The target is a protein from an Acetobacteraceae bacterium, annotated as adenylosuccinate synthase; the chain used here may be a single domain of it.

Target sequence: MKHLLLTVFLSISPIVAFAHGTAPAAQHGGTVAETSDDHWVELVITGRLISVYVGDQANTPIPSARVGGKATVLIGGKSQKVMLVPADANRLTGQLDPAATGKVTAVLALTINDKPSQVRFTLTQP

The binder is a nanobody that starts as: DVQLQESGGGLVQAGGSLRLSCAASGSINSFYKAGWWRQAPGKEREFVARILNDGSTRLADSVKGRFTISIDSAENTLALQMNRLKPEDTAVYYCFAIRDRTYWGQGTQVTVSS

The site on the target comprises a loop from Ala19 to Ala25, a patch formed by Glu34, Asp37, Asp38 and Trp40, a loop from Asp56 to Thr60, and Arg66 on a helix. Numbering runs sequentially along each chain rather than by an antibody scheme, and CDR1, CDR2 and CDR3 are the nanobody's variable loops. Each mutant is made from the working design, the best so far, and compared with it. Every structure and every gain, loss or tie described here is computed, not measured.

What happens when lysine 33 goes to arginine in CDR1, leucine 52 to arginine in CDR2, and aspartate 100 to glycine in CDR3?

Computed binding goes up, and this becomes the working design. Arg33 keeps the lysine's salt bridge to target Glu34 and hydrogen bond to the Gln57 backbone, while also engaging target Asp38 and Trp40. Arg52 pairs with both acids, where leucine has no steady contact, and Gly100 bonds backbone to backbone with target Thr22 and Ala25. Arginine's broad, charged tip suits neighboring carboxylates, though this mutant cannot apportion the credit.

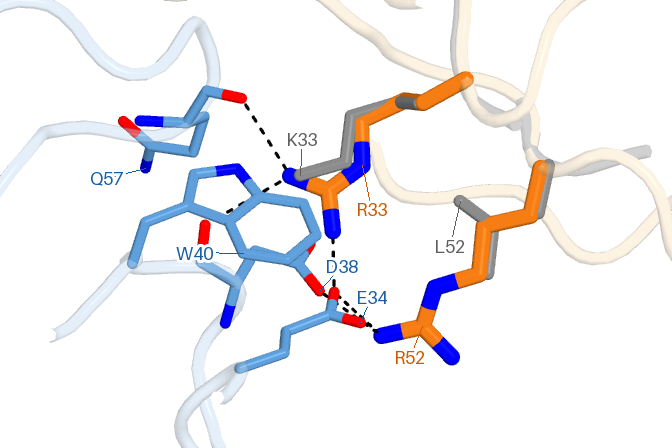
Lysine 33 and leucine 52 to arginine near target Glu34, Asp38, Trp40 and Gln57, with the old binder laid onto the new pose, old side chains gray, new ones orange and target residues blue. Here and below, any dashes link polar atoms that lie close in one sampled model; the discussion ignores those that don't recur across predictions.

What does tyrosine 32 to valine do in CDR1?

It is predicted to stabilize the complex and is carried forward. Valine gives up the tyrosine's hydrogen bond to target Glu34 and contact with Ala23, but still rests against Gly21, Thr22 and Trp40. A compact side chain may simply fit this space more easily.

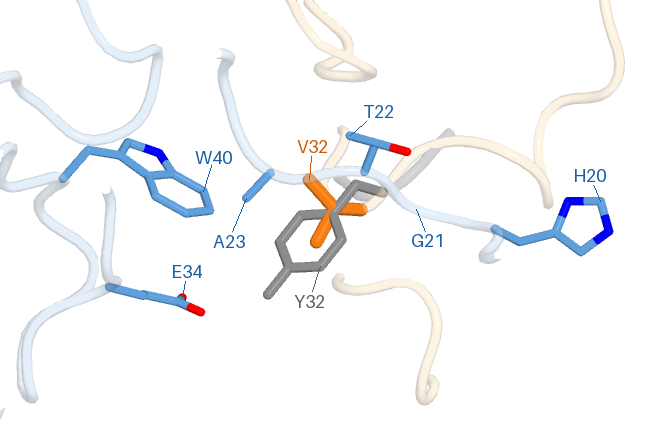
Tyrosine 32 to valine beside target Gly21, Thr22, Ala23, Glu34 and Trp40.

How does threonine 102 to phenylalanine fare in CDR3?

It is strongly disfavored by the calculation. Thr102 lies against target Ala58 and hydrogen bonds to its backbone. The mutant cannot be placed reliably, so the missing hydroxyl and the bulky ring are only likely explanations.

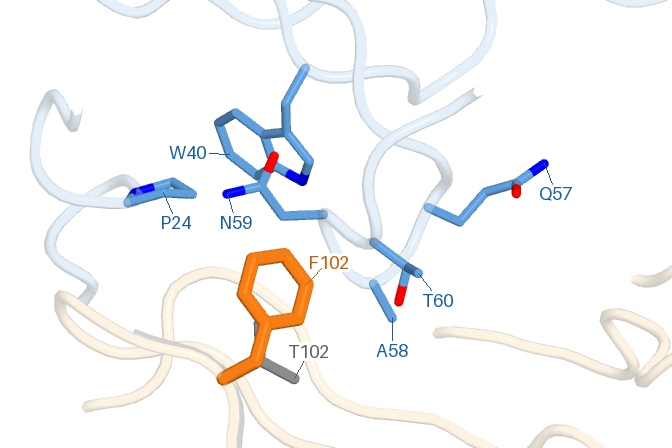
Threonine 102 to phenylalanine, laid onto the earlier pose near target Gln57, Ala58 and Asn59.

What about asparagine 53 to tryptophan and arginine 58 to threonine in CDR2, with phenylalanine 96 to serine and arginine 99 to lysine in CDR3?

Computed binding goes down sharply. Trp53 reaches target Phe18 and His20, where asparagine only grazes the loop, and position 99 stays marginal. However, Thr58 offers target Asp38 a hydrogen bond in place of a salt bridge, and Ser96 loses the ring's packing against target Gln57 and Ala58. These losses plausibly outweigh the new contact.

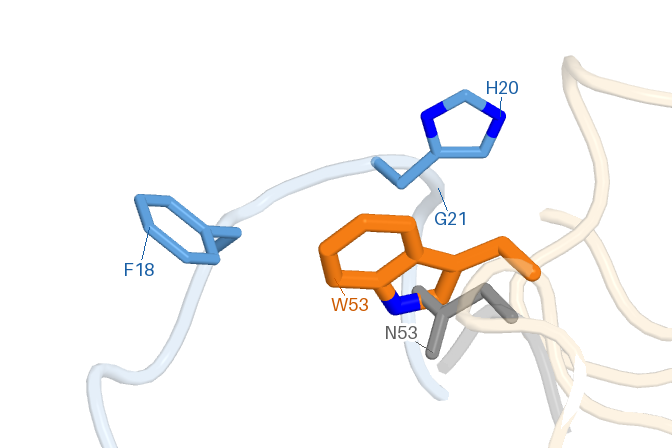
Asparagine 53 to tryptophan beside target Phe18, His20 and Gly21.

What is the effect of asparagine 29 to phenylalanine in CDR1?

It is predicted to be neutral and is not kept. Asparagine has no lasting contact and the ring only brushes target Ala19 and His20, suggesting that this position lies outside the useful interface.

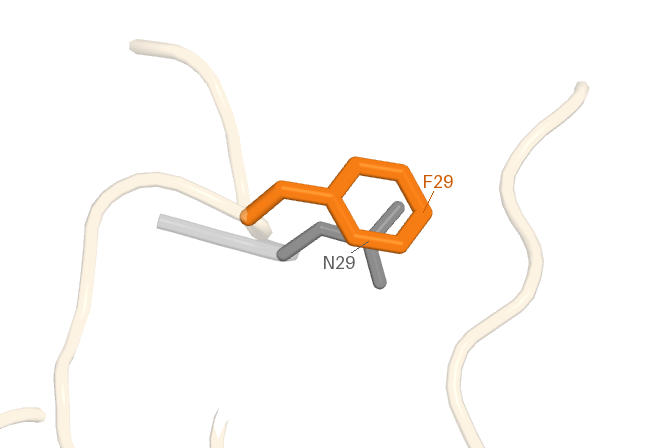
Asparagine 29 to phenylalanine, with no target residue close enough to draw.

And arginine 99 to histidine, in CDR3?

Computed binding is about the same, so arginine stays. Either side chain merely skims target Thr22, and the positive charge appears dispensable.

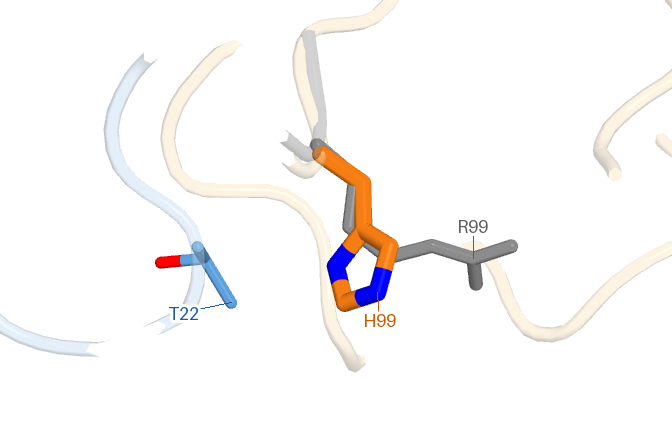
Arginine 99 to histidine beside target Thr22.

What follows from asparagine 53 to phenylalanine, together with isoleucine 98 to threonine, glycine 100 to proline and threonine 102 to arginine in CDR3?

The set is predicted to be highly deleterious, and no dependable arrangement emerges. In the working design, Ile98 nestles against target Pro24, Trp40 and Ala58, while the binder's Gly100 and Thr102 bond to the target backbone. Threonine offers less nonpolar surface, proline has no backbone NH to donate, and arginine lacks the short hydroxyl. Any of these could contribute.

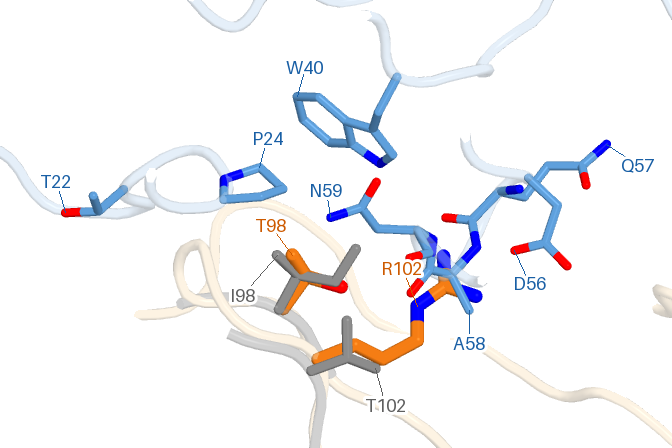
Threonine 102 to arginine and isoleucine 98 to threonine, laid onto the earlier pose near target Pro24, Trp40 and Ala58.

What if phenylalanine 31 in CDR1 goes to tyrosine, arginine 33 to threonine and arginine 58 to histidine?

This mutant is inferior by the score. Thr33 loses the salt bridges to target Glu34 and Asp38 and hardly reaches Trp40. His58 meets target Asp38 with a hydrogen bond instead of a salt bridge, and Tyr31 loses a faint touch on target Gly21. Weaker charge pairing is the likely cause.

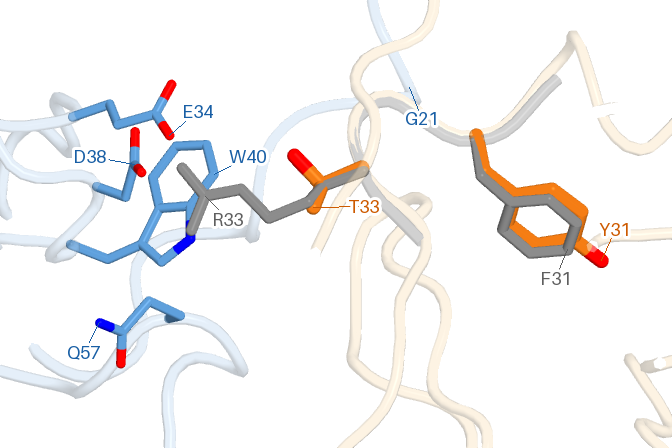
Arginine 33 to threonine and phenylalanine 31 to tyrosine near target Gly21, Glu34, Asp38 and Trp40.

What does returning glycine 100 to aspartate do?

The replacement is predicted to be neutral, and glycine stays. The backbone bond to target Ala25 survives, while the one to Thr22 disappears, as does the salt bridge from binder Glu44 to target Arg66. This suggests that the first mutant owes more to its arginines than to its glycine.

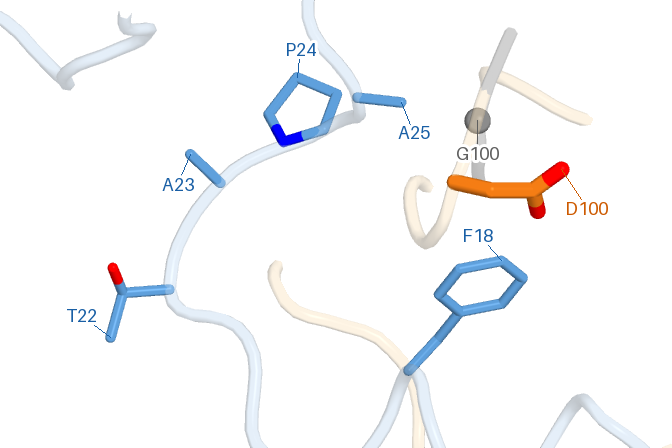
Glycine 100 to aspartate beside target Thr22, Ala23, Pro24 and Ala25.

How do phenylalanine 31 to tyrosine, arginine 33 to serine and glycine 100 to leucine fare together?

They are predicted to destabilize the complex. Neither Tyr31 nor Ser33 holds a steady contact. Leu100 keeps the backbone bond to target Ala25 and leans on that residue, but loses the bond to Thr22. Since position 100 tolerates aspartate, removal of Arg33 is the main suspect.

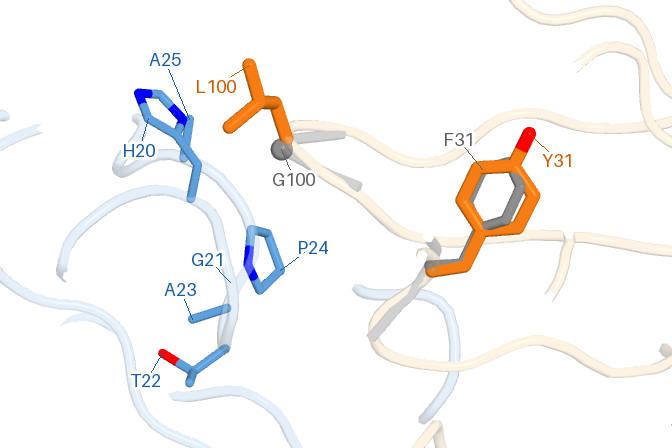
Glycine 100 to leucine and phenylalanine 31 to tyrosine along the target loop from His20 to Ala25.

What comes of serine 30 to alanine in CDR1?

The calculation has no real preference, so serine remains. Both side chains sit at the fringe of the target loop near Thr22, where the hydroxyl seems to add little.

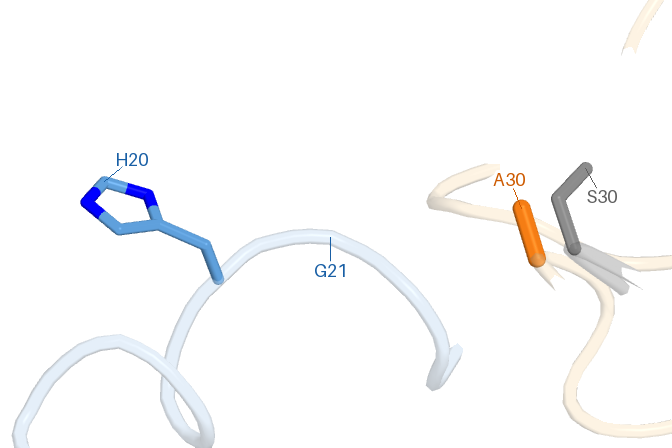
Serine 30 to alanine near target His20 and Gly21.

What about arginine 52 to glycine, arginine 58 to tyrosine and threonine 102 to serine?

The mutant is far inferior by the score, and its position on the target is uncertain. It removes arginines that pair with the target's Glu34 and Asp38 patch, and trims a methyl group from the side chain next to target Ala58. Lost electrostatic attraction is a reasonable guess, but the effects cannot be separated.

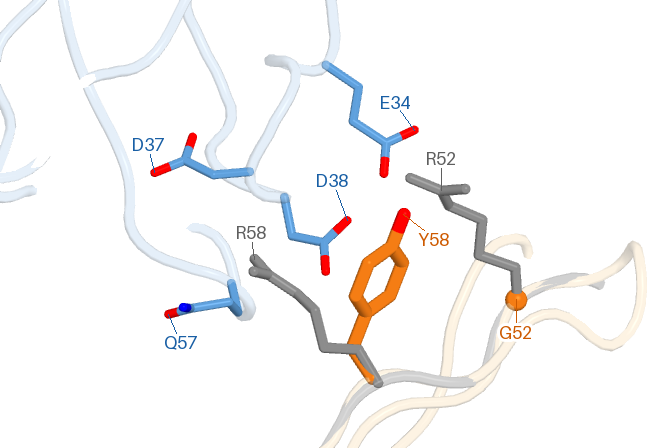
Arginine 58 to tyrosine and arginine 52 to glycine, laid onto the earlier pose near target Glu34, Asp37 and Asp38.

What happens with phenylalanine 31 to methionine and valine 32 to isoleucine in CDR1, plus arginine 50 to lysine and asparagine 53 to serine in CDR2?

Computed binding goes down. Lys50 keeps the salt bridge to target Asp38 and adds Glu34, but Ile32 retains only target Thr22 from the valine's contacts, and Met31 and Ser53 engage nothing steadily. Binder Arg33 also trades its bonds to the target backbone at Asp38 and Gln57 for one at Thr22. Modest replacements may together unsettle the seating of CDR1.

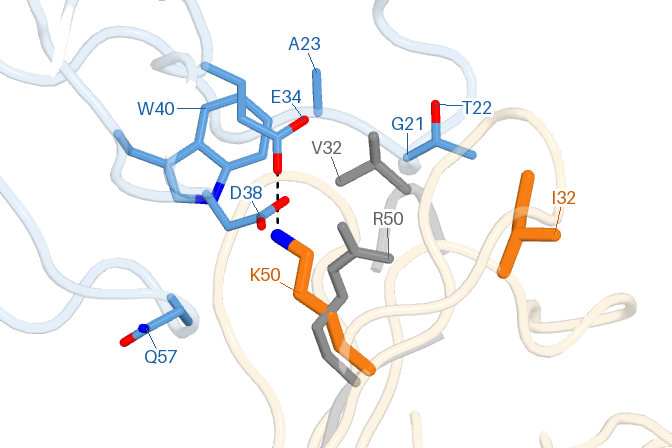
Arginine 50 to lysine and valine 32 to isoleucine near target Thr22, Glu34, Asp38 and Trp40.

How does serine 30 to tryptophan compare?

It is disfavored by the calculation. The ring gains contact with target His20, but binder Val32 leaves target Trp40, binder Arg33 stops packing against target Asp38, and binder Gly100 loses its bond to target Thr22. Since alanine is tolerated here, bulk at the rim appears to disturb more central contacts.

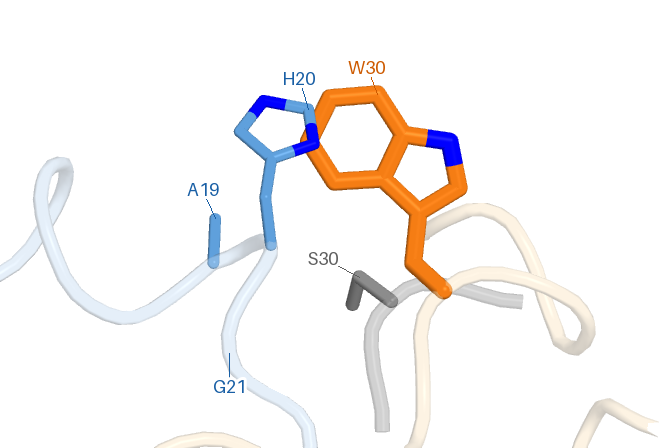
Serine 30 to tryptophan beside target Ala19, His20 and Gly21.

What results from arginine 33 to aspartate, phenylalanine 96 to histidine and arginine 99 to lysine?

They are predicted to destabilize the complex greatly, leaving no trustworthy pose. Asp33 would face target Glu34 and Asp38 with a like charge, and His96 would bring a more polar ring to target Gln57 and Ala58. Repulsion is a probable contributor.

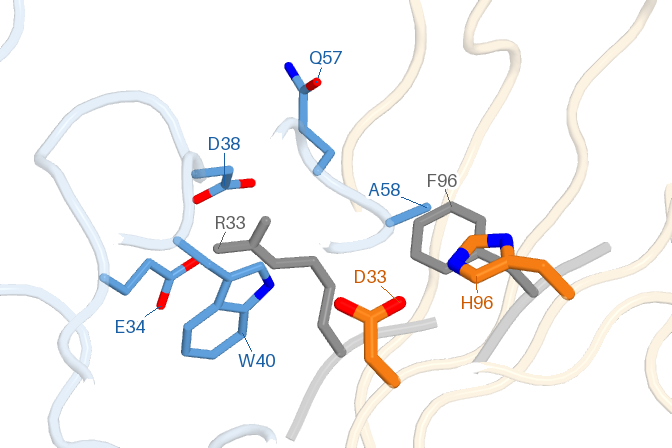
Arginine 33 to aspartate and phenylalanine 96 to histidine near target Glu34, Asp38, Gln57 and Ala58.

And serine 30 to arginine, arginine 50 to lysine and arginine 52 to glutamate?

Computed binding goes down steeply, and the mutant's contacts cannot be assigned with confidence. Glu52 reverses a charge that pairs with target Glu34 and Asp38, which probably hurts. A long side chain at position 30 may add to the cost.

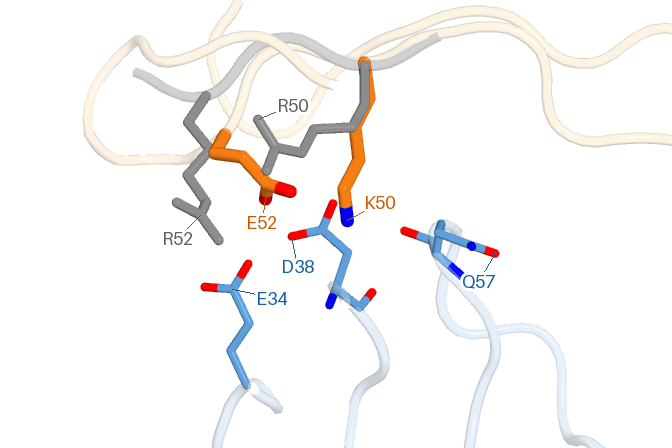
Arginine 50 to lysine and arginine 52 to glutamate, laid onto the earlier pose near target Glu34, Asp38 and Gln57.

What about arginine 50 to methionine and asparagine 53 to aspartate in CDR2, with arginine 99 to histidine and arginine 101 to lysine in CDR3?

The combination is predicted to be beneficial and becomes the working design. Met50 gives up a salt bridge but lies against target Asp38 and Gln57. Where their predecessors make only glancing contact, Asp53 hydrogen bonds to the backbone of target Gly21, and His99 bonds to and rests on target Thr22. Position 101 stays out of contact, and binder Arg52 loses target Glu34 while keeping Asp38. Less crowding of positive charges may help, but no single replacement can claim the gain, and His99 alone is predicted to be neutral.

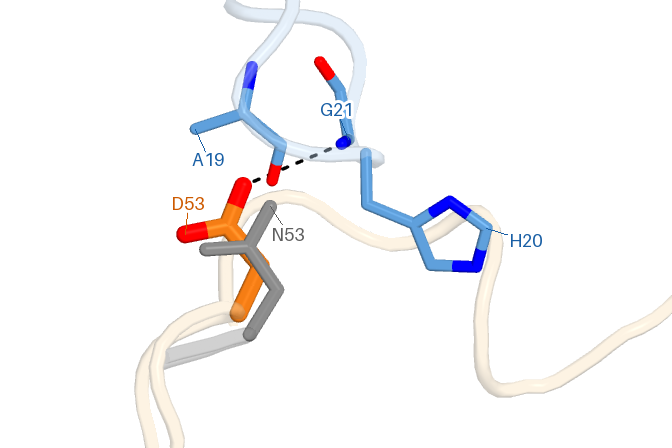
Asparagine 53 to aspartate beside target Ala19, His20 and Gly21.

What does valine 32 to tyrosine do in this setting?

It is predicted to be deleterious. Tyrosine touches the same target residues as valine, yet binder Asp53 loses its bond to target Gly21, and the binder's Arg33 and His99 lose packing, although His99 gains a backbone bond. The larger ring seems to displace its neighbors, consistent with the earlier preference for valine.

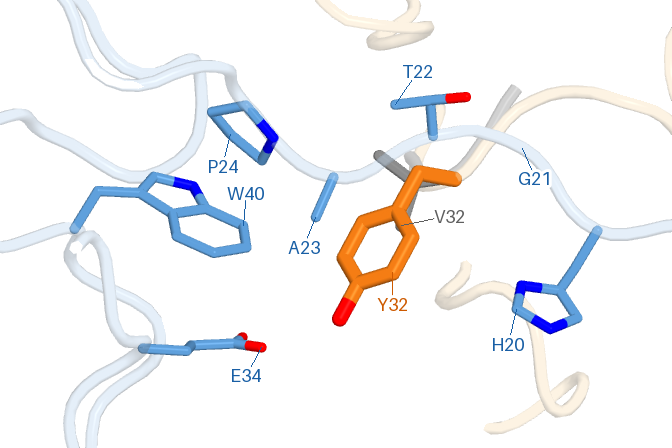
Valine 32 to tyrosine beside target Gly21, Thr22, Ala23 and Trp40.

What if valine 32 to tyrosine comes with arginine 33 to lysine, methionine 50 to arginine and arginine 52 to leucine?

Restoring these starting residues is heavily disfavored by the calculation. Tyr32 regains its hydrogen bond to target Glu34, and Arg50 its salt bridge to target Asp38. However, Lys33 misses target Asp38 and Trp40, Leu52 makes no steady contact, and Gly100 loses its bond to target Ala25. The drop exceeds that for tyrosine alone, suggesting that positions 33, 50 and 52 matter as a group.

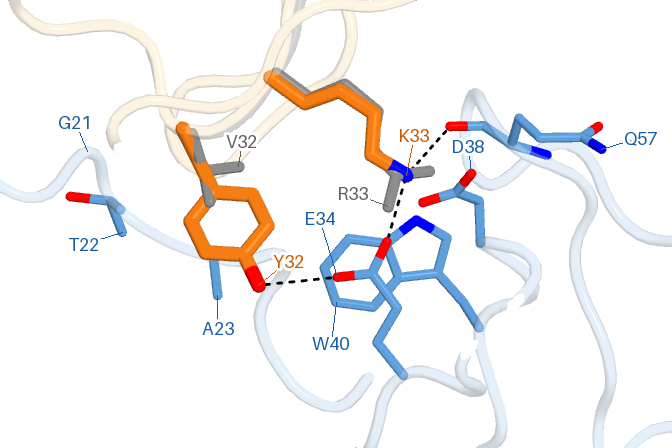
Valine 32 to tyrosine and arginine 33 to lysine near target Thr22, Glu34, Asp38, Trp40 and Gln57.

Which design comes out best overall?

It is the working design carrying Val32, Arg33, Met50, Arg52, Asp53, His99, Gly100 and Lys101. It is far superior to the start by the score, and its interface is predicted with confidence.

Final sequence: DVQLQESGGGLVQAGGSLRLSCAASGSINSFVRAGWWRQAPGKEREFVAMIRDDGSTRLADSVKGRFTISIDSAENTLALQMNRLKPEDTAVYYCFAIHGKTYWGQGTQVTVSS

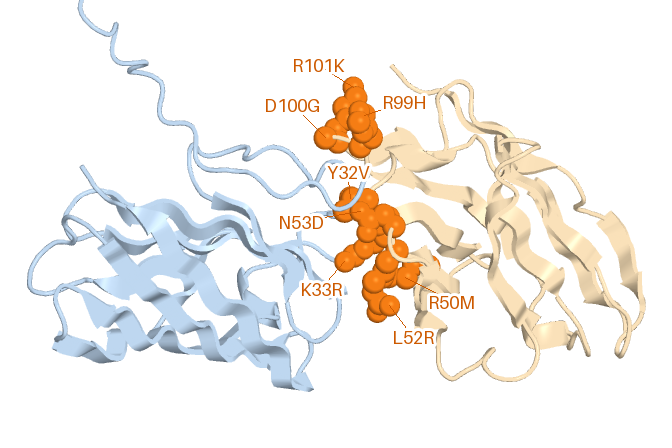
The whole final complex, with the target pale blue, the binder pale orange and side chains that differ from the start as orange spheres.

What does this target want from a binder?

The predictions favor arginines at binder positions 33, 52 and 58 facing the target's acidic patch, with Arg33 also reaching target Trp40 and Gln57, though this evidence comes from combined replacements. Position 50 can be uncharged methionine. Single replacements support compact valine over tyrosine at 32, and threonine over phenylalanine at 102.

The favored design also keeps nonpolar Phe96 and Ile98, with framework Trp37, Phe47 and Trp104, around target Gln57 and Ala58. Its Asp53, His99 and Gly100 hydrogen bond to the target loop from Gly21 to Ala25, although glycine itself is not essential. The predictions argue against short or acidic side chains at 33 and 52, large rings at 30, 32 and 102, and new contacts at the rim that come at the expense of central ones.